Tuning a nanobody against the lipoprotein NlpC

The target was the probable lipoprotein NlpC (ORF-17) from Gammaproteobacteria, and the site was a patch of its surface where strands meet loops and helices.

Target sequence: MRYYLVLIVMILAGCSSHAPGPNAKLSDSVAVIAQLNDQLDQWRGAPYRYGGMNRGGVDCSGFVYLTFRERFNLQLPRTTSAQTDVGTRIDKSELLPGDLVFFKTGRGQNGLHVGIYDTDSHFIHASTRRGVTRSSLDNVYWQKAFWQARRI

The binder was a nanobody, with three binding loops called CDR1, CDR2 and CDR3.

Starting sequence: EVQLVESGGRLVRTGGSLRLSCAASGDTSSIDAFGWFRQAPGKEREVVAEILRSTGGTWHADFVKGRFTISRDNAKNTVYLQMNSLKPEDTAVYYCAAETLSSEGDEYDHWGQGTQVTVSS

Predicted structure:
Amino acid sequence: MRYYLVLIVMILAGCSSHAPGPNAKLSDSVAVIAQLNDQLDQWRGAPYRYGGMNRGGVDCSGFVYLTFRERFNLQLPRTTSAQTDVGTRIDKSELLPGDLVFFKTGRGQNGLHVGIYDTDSHFIHASTRRGVTRSSLDNVYWQKAFWQARRI
Amino acid sequence: EVQLVESGGRLVRTGGSLRLSCAASGDTSSIDAFGWFRQAPGKEREVVAEILRSTGGTWHADFVKGRFTISRDNAKNTVYLQMNSLKPEDTAVYYCAAETLSSEGDEYDHWGQGTQVTVSS
């Protein structure tokens, strides 16, 4: 009888290694894109609802708040206006995945709108017309409405 | 400048299947999303399904979930609607629509002429 004895103890330790760190892992664009794609897959078509915080209805800042908490372990302010003050201002030409994009959506509502930049001039957001979706910054409406971008 | 042509609508029996096609031509690089809509006689047009150009991500209205599937063939600039388990209430003219970069934001600005689907008992 000769052979190695495998340490069975390691099987019970399982997932002891965890990196929950609150630090923004937004510097790894490939990982951010993967997280945003998965978030969109889970949330696609969730209807817009002012003040909403679930898949039955969510508003633009609520979707950003939940995405950052759930995917990046970061606490952002709940309201769009407070979100405009976070992080550092980023030029539109220098957007990276995970940057916040802010819009002035025109008259009527007179509100600000916020989304999360992912890639290829697109962002994910809770649209008032479509619910949670992906839209293009190259679209004439979103170009005209664009106001500023922020990096957390 | 963007043209959409639907095809494949016909008479089918309850429980049957049908695939609709929508061929896009013209300035198709400006298209950001496609949708299928339907309008039954005397009713308002309603969205059936949507597909995003960039990711291929899809959405389906609740009244067709599990029965209808939107898909895309990028090489052919063609969007499909696979319709299974058809019911008489699915009888309608089906329209293909596209949102281009020139739209009013999250709005479909180009429409096909429609294709008739009739589901008989």
């Amino acid at each position: 009888m000769r052979y190695y004895l495998v340490l069975i103890v390691m099987i019970l330790a399982g997932c002891s290694s965890h990196a929950p760190g609150p630090n923004a892992k937004l510097s790894d664009s490939v990982a951010v894109i993967a997280q945003l794609n998965d978030q969109l897959d889970q949330w696609r078509g969730a209807p817009y609802r002012y003040g909403g915080m679930n898949r039955g209805g969510v508003d633009c800042s609520g979707f950003v708040y939940l995405t950052f908490r759930e995917r990046f372990n970061l606490q952002l302010p709940r309201t769009t206006s407070a979100q405009t003050d976070v992080g550092t201002r980023i030029d539109k030409s220098e957007l990276l995945p995970g940057d916040l994009v802010f819009f002035k959506t025109g008259r009527g509502q007179n509100g600000l709108h916020v989304g999360i930049y992912d890639t290829d001039s697109h962002f994910i957001h809770a649209s008032t017309r479509r619910g949670v979706t992906r839209s293009s910054l190259d679209n004439v409406y979103w170009q005209k409405a664009f106001w500023q971008a922020r990096r957390i | 400048e963007v043209q959409l042509v639907e095809s494949g609508g016909r008479l089918v029996r309850t429980g049957g299947s049908l695939r609709l096609s929508c061929a896009a031509s013209g300035d198709t690089s400006s298209i950001d999303a496609f949708g299928w809509f339907r309008q039954a006689p005397g009713k308002e047009r309603e969205v059936v399904a949507e597909i995003l150009r960039s990711t291929g991500g899809t959405w389906h209205a609740d009244f067709v979930k599990g029965r209808f599937t939107i898909s895309r063939d990028n090489a052919k600039n063609t969007v499909y609607l696979q319709m299974n388990s058809l019911k008489p209430e699915d009888t309608a003219v089906y329209y293909c629509a596209a949102e281009t970069l020139s739209s009013e934001g999250d709005e479909y600005d180009h429409w096909g002429q429609g294709t008739q689907v009739t589901v008989s008992s």

Residues are numbered sequentially along each chain, without an antibody numbering scheme. The site was largely polar, with the target's Arg44, Arg129, Arg130 and Arg134 supplying positive charge and its Tyr141 and Trp142 offering an aromatic surface. All the structures and binding outcomes here came from computation, and none was measured. Each step mutated the best design so far, called the template, and was compared with it.

Step 1, G105F in CDR3, was predicted to diminish binding sharply. The binder's Gly105 had made a backbone hydrogen bond to target Arg129. The variant could not be placed reliably on the target, so its contacts were unknown. Glycine permits tight turns and takes little room, and this loop may have struggled to accommodate a phenyl ring.

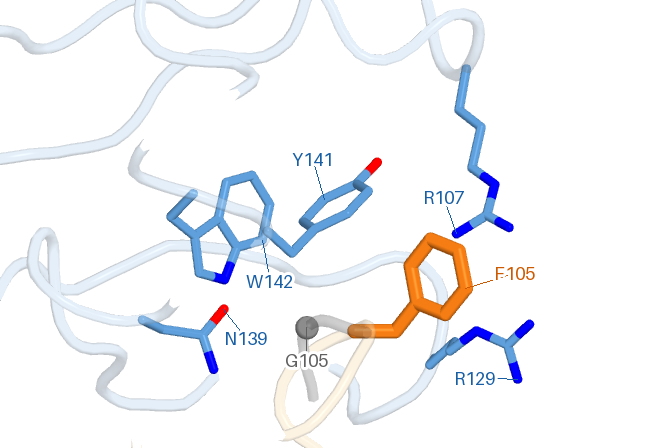
G105F near target Arg129, Tyr141 and Trp142, with the old side chain in gray, the new one in orange and target residues in blue. Only one of the repeated predictions is pictured each time, with dashes for its possible hydrogen bonds; the text counts only contacts that most of the models share.

Step 2 combined D32Y+E104L, and predicted binding fell steeply. In CDR1, Asp32 had hydrogen-bonded to target His122, while Glu104 in CDR3 only grazed target Arg129 and Tyr141. No dependable model of the complex emerged. Asp32 had the clearer contact to lose, but the two effects could not be separated.

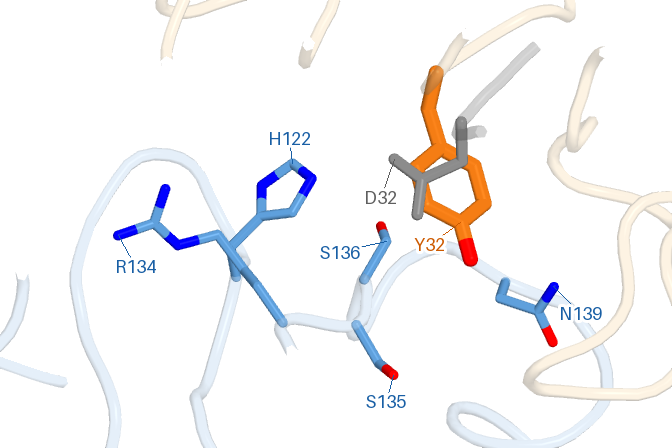
D32Y beside target His122, Arg134 and Ser136.

In step 3, D32W+D106Y greatly diminished predicted binding, again leaving the binding geometry uncertain. Besides replacing Asp32, it removed CDR3's Asp106, which had hydrogen-bonded to target Ser127 and Ser135 and rested against Trp142. A small carboxylate suits a pair of serine hydroxyls, and a bulky tyrosine probably could not reproduce that fit.

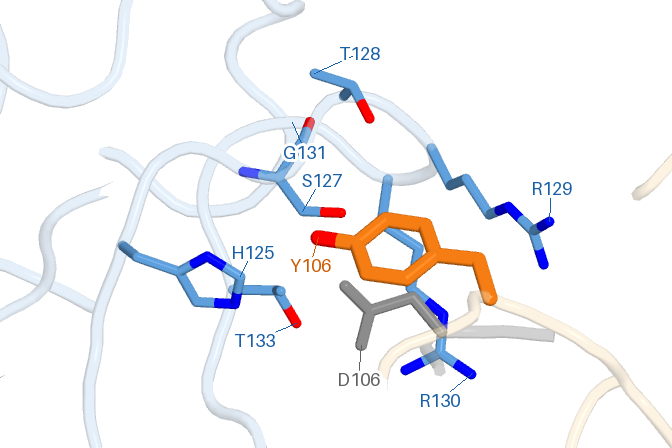
D106Y, with the variant laid onto the template's pose, among target His125, Ser127, Arg130 and Thr133.

Step 4 introduced A33K+E104R, which was predicted to boost binding substantially. Ala33 in CDR1 had made no consistent contact, whereas the longer Lys33 reached the backbone of target Arg134 with a hydrogen bond. In CDR3, Arg104 gained a backbone hydrogen bond to target Arg129, although it brought two positive charges close together and the binder's Glu107 lost its salt bridge to that arginine. The new bonds may have outweighed those costs. Both mutations were carried forward in the new template.

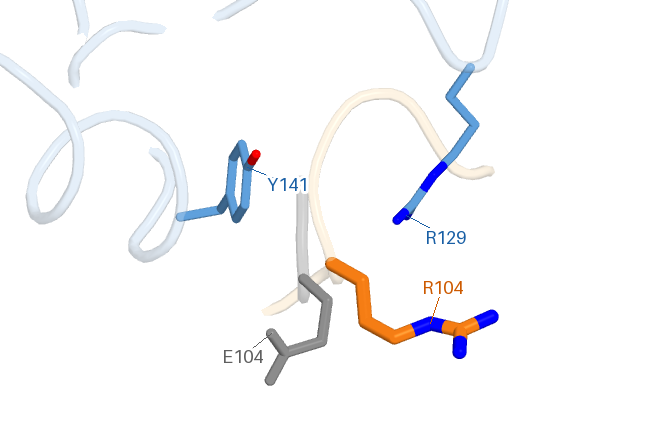
E104R next to target Arg129 and Tyr141.

With D32L+E107V in step 5, predicted binding dropped far below the template's. The binder's Asp32 had both pressed against target His122 and hydrogen-bonded to it, while Glu107 in CDR3 by now only brushed target Arg129 and Arg130. The variant gave no trustworthy pose, but leucine's inability to form a side-chain hydrogen bond was one plausible cause.

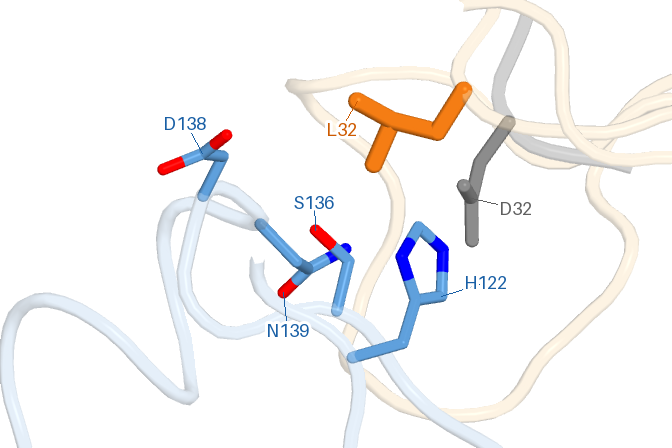
D32L near target His122, Ser136 and Asp138.

Step 6, T55Q in CDR2, left predicted binding essentially unchanged. Thr55 had rested on target Asp120, whereas Gln55 made only glancing contact with target Arg134. Elsewhere, binder Asp106 gained a hydrogen bond to target His125 and binder Asp32 stopped packing against His122, changes that may have cancelled out. The template kept its threonine.

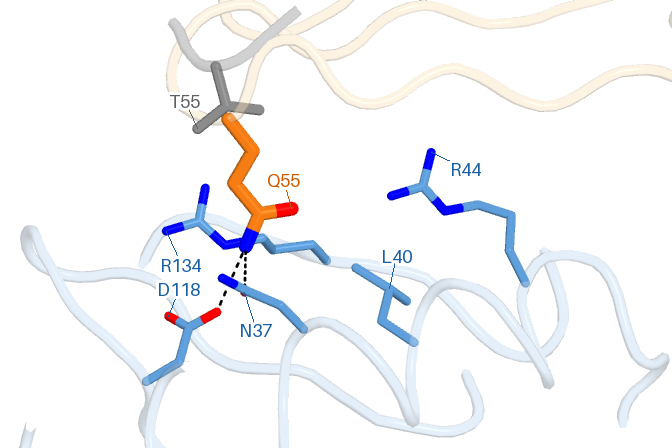
T55Q, with the old binder laid onto the new pose, near target Asn37, Arg44 and Arg134.

Step 7 paired W59Y+E99Y and was predicted to diminish binding markedly. Trp59 in CDR2 had lain against target Asp41 and Arg44, and the smaller tyrosine retained only Arg44. In CDR3, Tyr99 turned a faint contact with target Asn139 into a hydrogen bond, but Arg104 and Gly105 both lost their backbone bonds to target Arg129. The new bond may have come at the price of disturbing the loop.

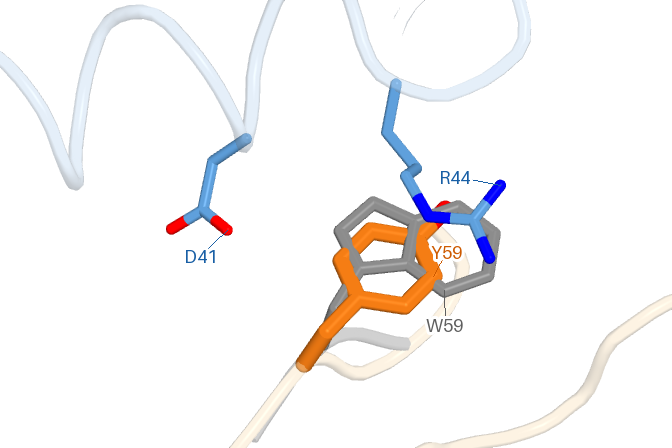
W59Y alongside target Asp41 and Arg44.

D32T+S54N, in step 8, brought a large loss in predicted binding. Thr32 lacked the aspartate's bond to target His122. In CDR2, Ser54 had hydrogen-bonded to target Asp120, and Asn54 engaged it more extensively, joined by its neighbours Leu52 and Thr55. However, the nanobody shifted, giving up packing against target Arg134 and Asn139 and a backbone bond to Arg129. Extra contacts around one residue apparently did not repay losses across the site.

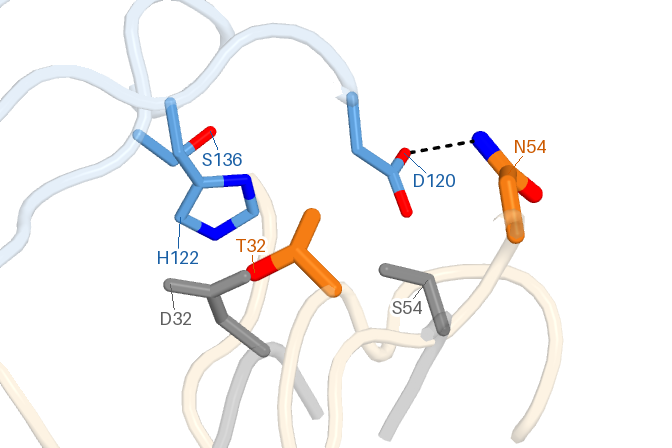
D32T+S54N with target Asp120, His122 and Ser136.

Step 9 made two CDR3 mutations, L101Y+Y108L, and severely diminished predicted binding. Leu101 had nestled against target Asp138 and Asn139, with its backbone bonded to Asn139 and Val140. Tyr108 had leaned on target Arg130, a natural pairing of an aromatic ring with arginine's flat charged group. Without a reliable structure for the variant, the loss could not be traced to either position.

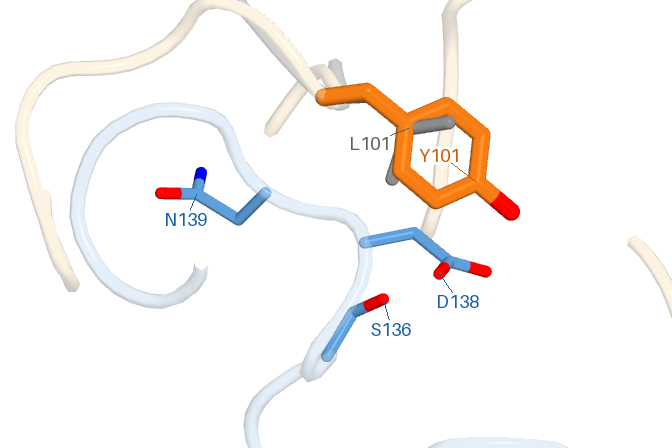
L101Y beside target Ser136, Asp138 and Asn139.

In step 10, S102R+E107V was predicted to boost binding, and the variant became the template. The contacts did not explain the gain: before and after, CDR3 position 102 only skimmed target Asn139 and Val140, and position 107 only skimmed Arg129 and Arg130. Because E107V was tolerated here, D32L became the likelier cause of the loss in step 5.

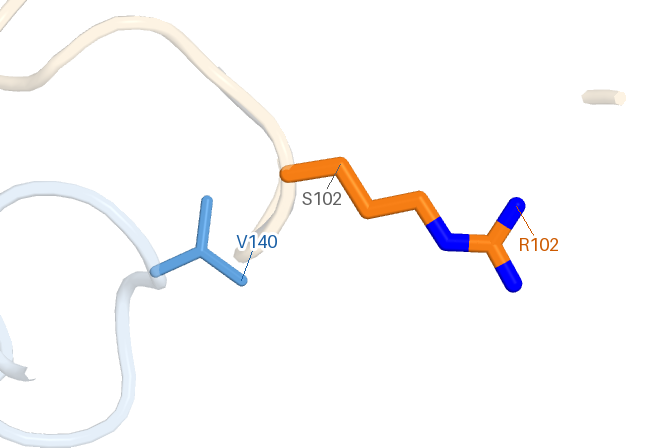
S102R near target Val140.

Step 11, L52T+L101F, made little difference to predicted binding and was not retained. Phe101 preserved the leucine's backbone bonds and extended its packing to target Ser136. In CDR2, Leu52 had lain against target Arg134, while the shorter Thr52 scarcely reached His122, and binder Lys33 now sat near the like charge of target Arg44. A gain in one loop may have offset losses in the others.

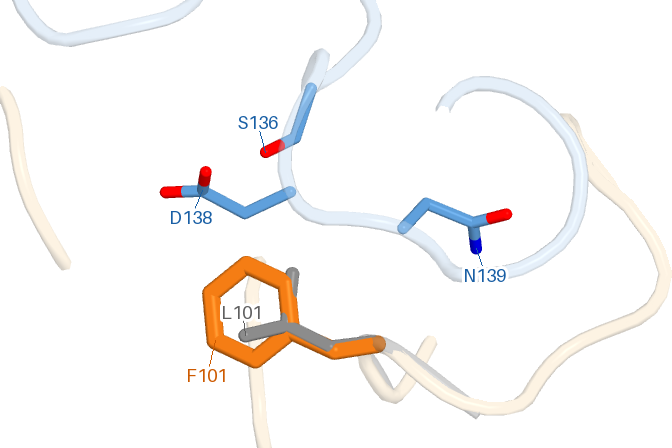
L101F with target Ser136, Asp138 and Asn139.

After S103G+G105A in step 12, predicted binding held steady, so the template stayed. Removing the hydroxyl of Ser103 in CDR3 cost a hydrogen bond to target Asn139, although the backbone bond survived. Ala105 set its methyl group against target Tyr141 and Trp142, but binder positions 104 and 105 lost their backbone bonds to target Arg129. This looked like an even trade of polar contacts for nonpolar ones.

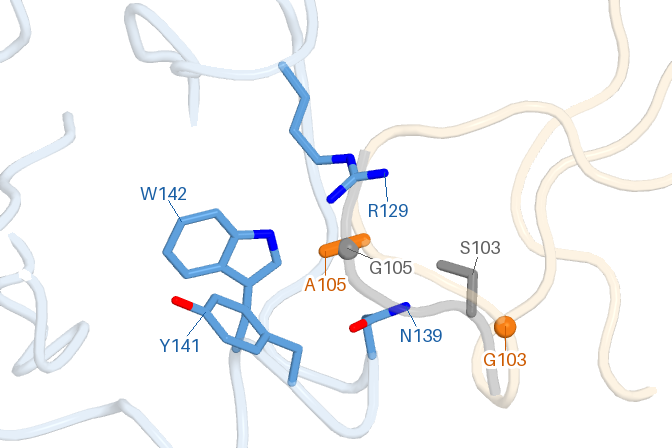
S103G+G105A among target Arg129, Asn139, Tyr141 and Trp142.

Step 13 tried W59Q+R102L, which was predicted neither to boost nor to diminish binding appreciably. Where Trp59 had rested on target Arg44, the flexible Gln59 also reached Leu40 and Asp41, hydrogen-bonding to the latter and perhaps compensating for the missing ring. Leu102 remained as peripheral as the arginine it replaced. Neither mutation was kept.

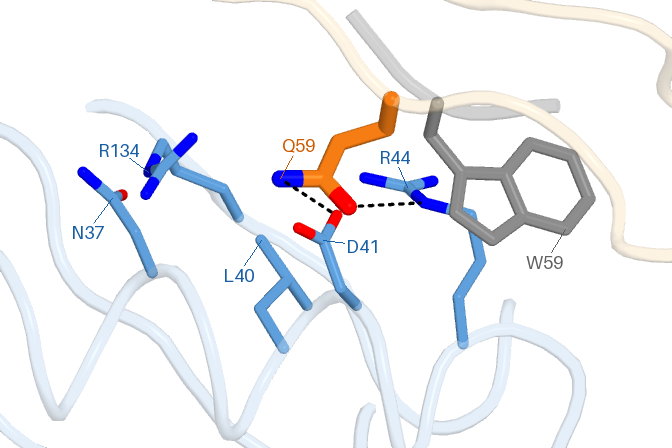
W59Q next to target Leu40, Asp41 and Arg44.

Step 14, G57N in CDR2, boosted predicted binding. Gly57 had no lasting contact with the target, whereas Asn57 hydrogen-bonded to target Arg134, and binder Leu52 settled against target His122. An asparagine amide can accept a hydrogen bond from arginine without adding charge, which probably helped here. The mutation joined the template.

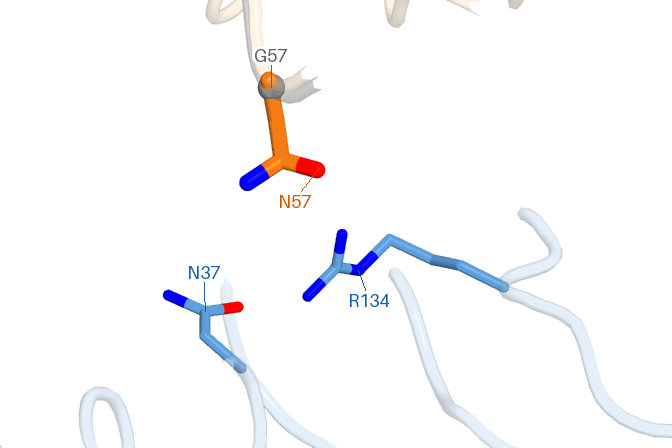
G57N near target Asn37 and Arg134.

In step 15, S54Y+V107H was predicted to diminish binding. Ser54's hydrogen bond to target Asp120 disappeared, Tyr54 found no stable partner, and binder Leu52 came away from target His122. His107, like the valine before it, hardly engaged the target, so the changes around CDR2 seemed the more likely explanation.

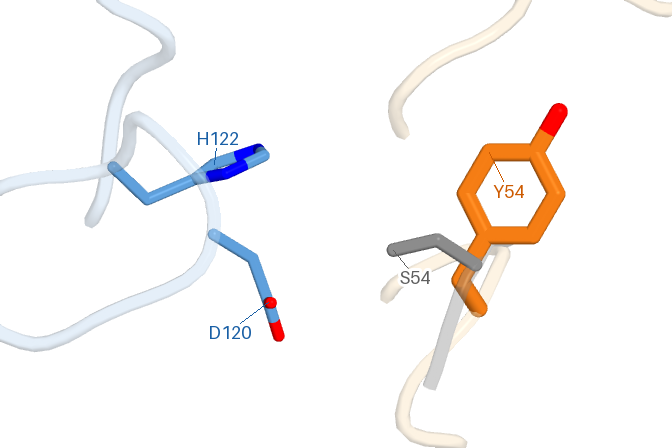
S54Y beside target Asp120 and His122.

The single mutation D106T, in step 16, diminished predicted binding greatly. Thr106 kept the hydrogen bond to target Ser127 and the packing against Trp142, but lost the bond to Ser135. Along CDR3, backbone bonds from Leu101 to target Asn139 and from Arg104 and Gly105 to target Arg129 also vanished. This suggested that the aspartate positioned the whole loop, with its negative charge perhaps also suiting the nearby target arginines.

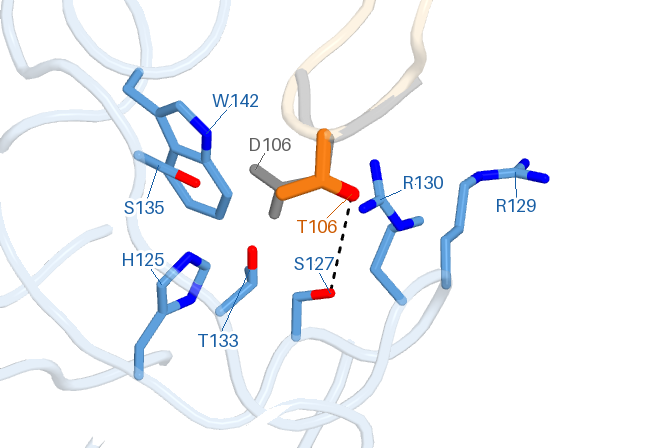
D106T among target Ser127, Arg130, Ser135 and Trp142.

Step 17 combined D32G+G105E, and predicted binding was much diminished. Glu105 kept the glycine's backbone bond and added a salt bridge to target Arg107, hydrogen bonds to Thr128 and Tyr141, and packing on the aromatic surface. Against that, Gly32 lost contact with target His122, and binder Arg104 lost its bond to target Arg129. Removing Asp32, crowding CDR3, or both could have outweighed the new contacts.

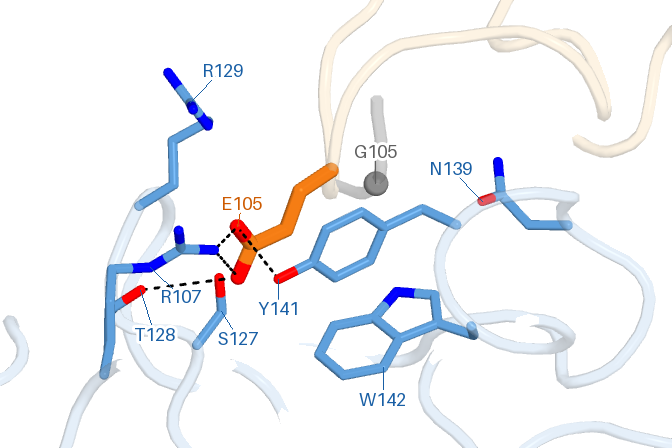
G105E with target Arg107, Thr128, Arg129, Tyr141 and Trp142.

Step 18, S54Q+G105F, was predicted to diminish binding. Gln54 did not maintain the serine's bond to target Asp120. Phe105 kept its backbone bond and lay against target Arg107, Arg129, Tyr141 and Trp142, yet binder Arg104 again lost its bond to Arg129. The same loss had accompanied alanine and glutamate at position 105, suggesting that a side chain there nudged the neighbouring backbone.

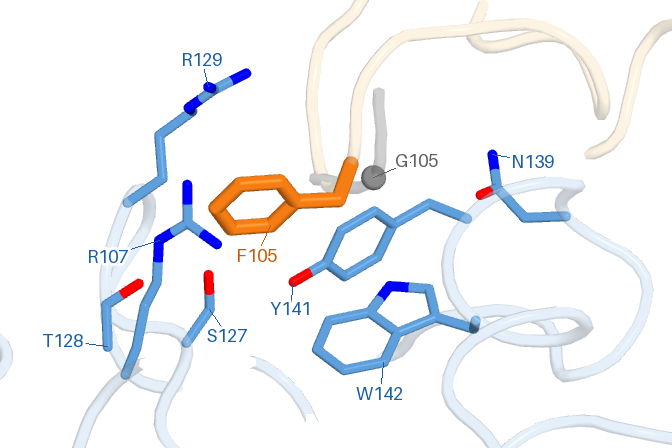
G105F among target Arg107, Arg129, Tyr141 and Trp142.

The best design overall was the template from step 14, carrying A33K+G57N+S102R+E104R+E107V. Its interface was modelled with confidence, and it was predicted to bind far better than the starting nanobody.

Final sequence: EVQLVESGGRLVRTGGSLRLSCAASGDTSSIDKFGWFRQAPGKEREVVAEILRSTGNTWHADFVKGRFTISRDNAKNTVYLQMNSLKPEDTAVYYCAAETLRSRGDVYDHWGQGTQVTVSS

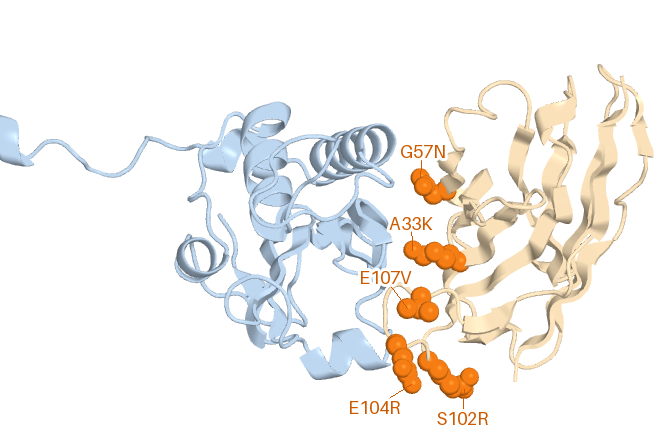
The whole final complex, with the target in pale blue, the binder in pale orange and side chains that differ from the start as orange spheres.

Against this target, the predictions favored a closely fitted polar interface centred on CDR3. They preferred aspartate at binder position 106, bridging target Ser127 and Ser135, along with backbone bonds from position 101 to target Asn139 and Val140 and from positions 104 and 105 to target Arg129. Leucine suited position 101 and glycine suited 105, with phenylalanine and alanine, respectively, tolerated in paired mutations. In the best design, binder Glu50 and Glu99 formed salt bridges with target Arg130 while Tyr108 lay against it, and Glu50 also paired with target Arg44.

In the other loops, the predictions favored Asp32 facing target His122, a small serine at 54 for target Asp120, and Lys33 and Asn57 hydrogen-bonding to target Arg134, with tryptophan or possibly glutamine at 59 against target Arg44. They argued against replacing Asp106 or putting large side chains at 54 or 105. Every variant lacking Asp32 also fared much worse, although that residue was never changed alone. Above all, they discouraged adding local contacts at the expense of the hydrogen bonds already spread across the site.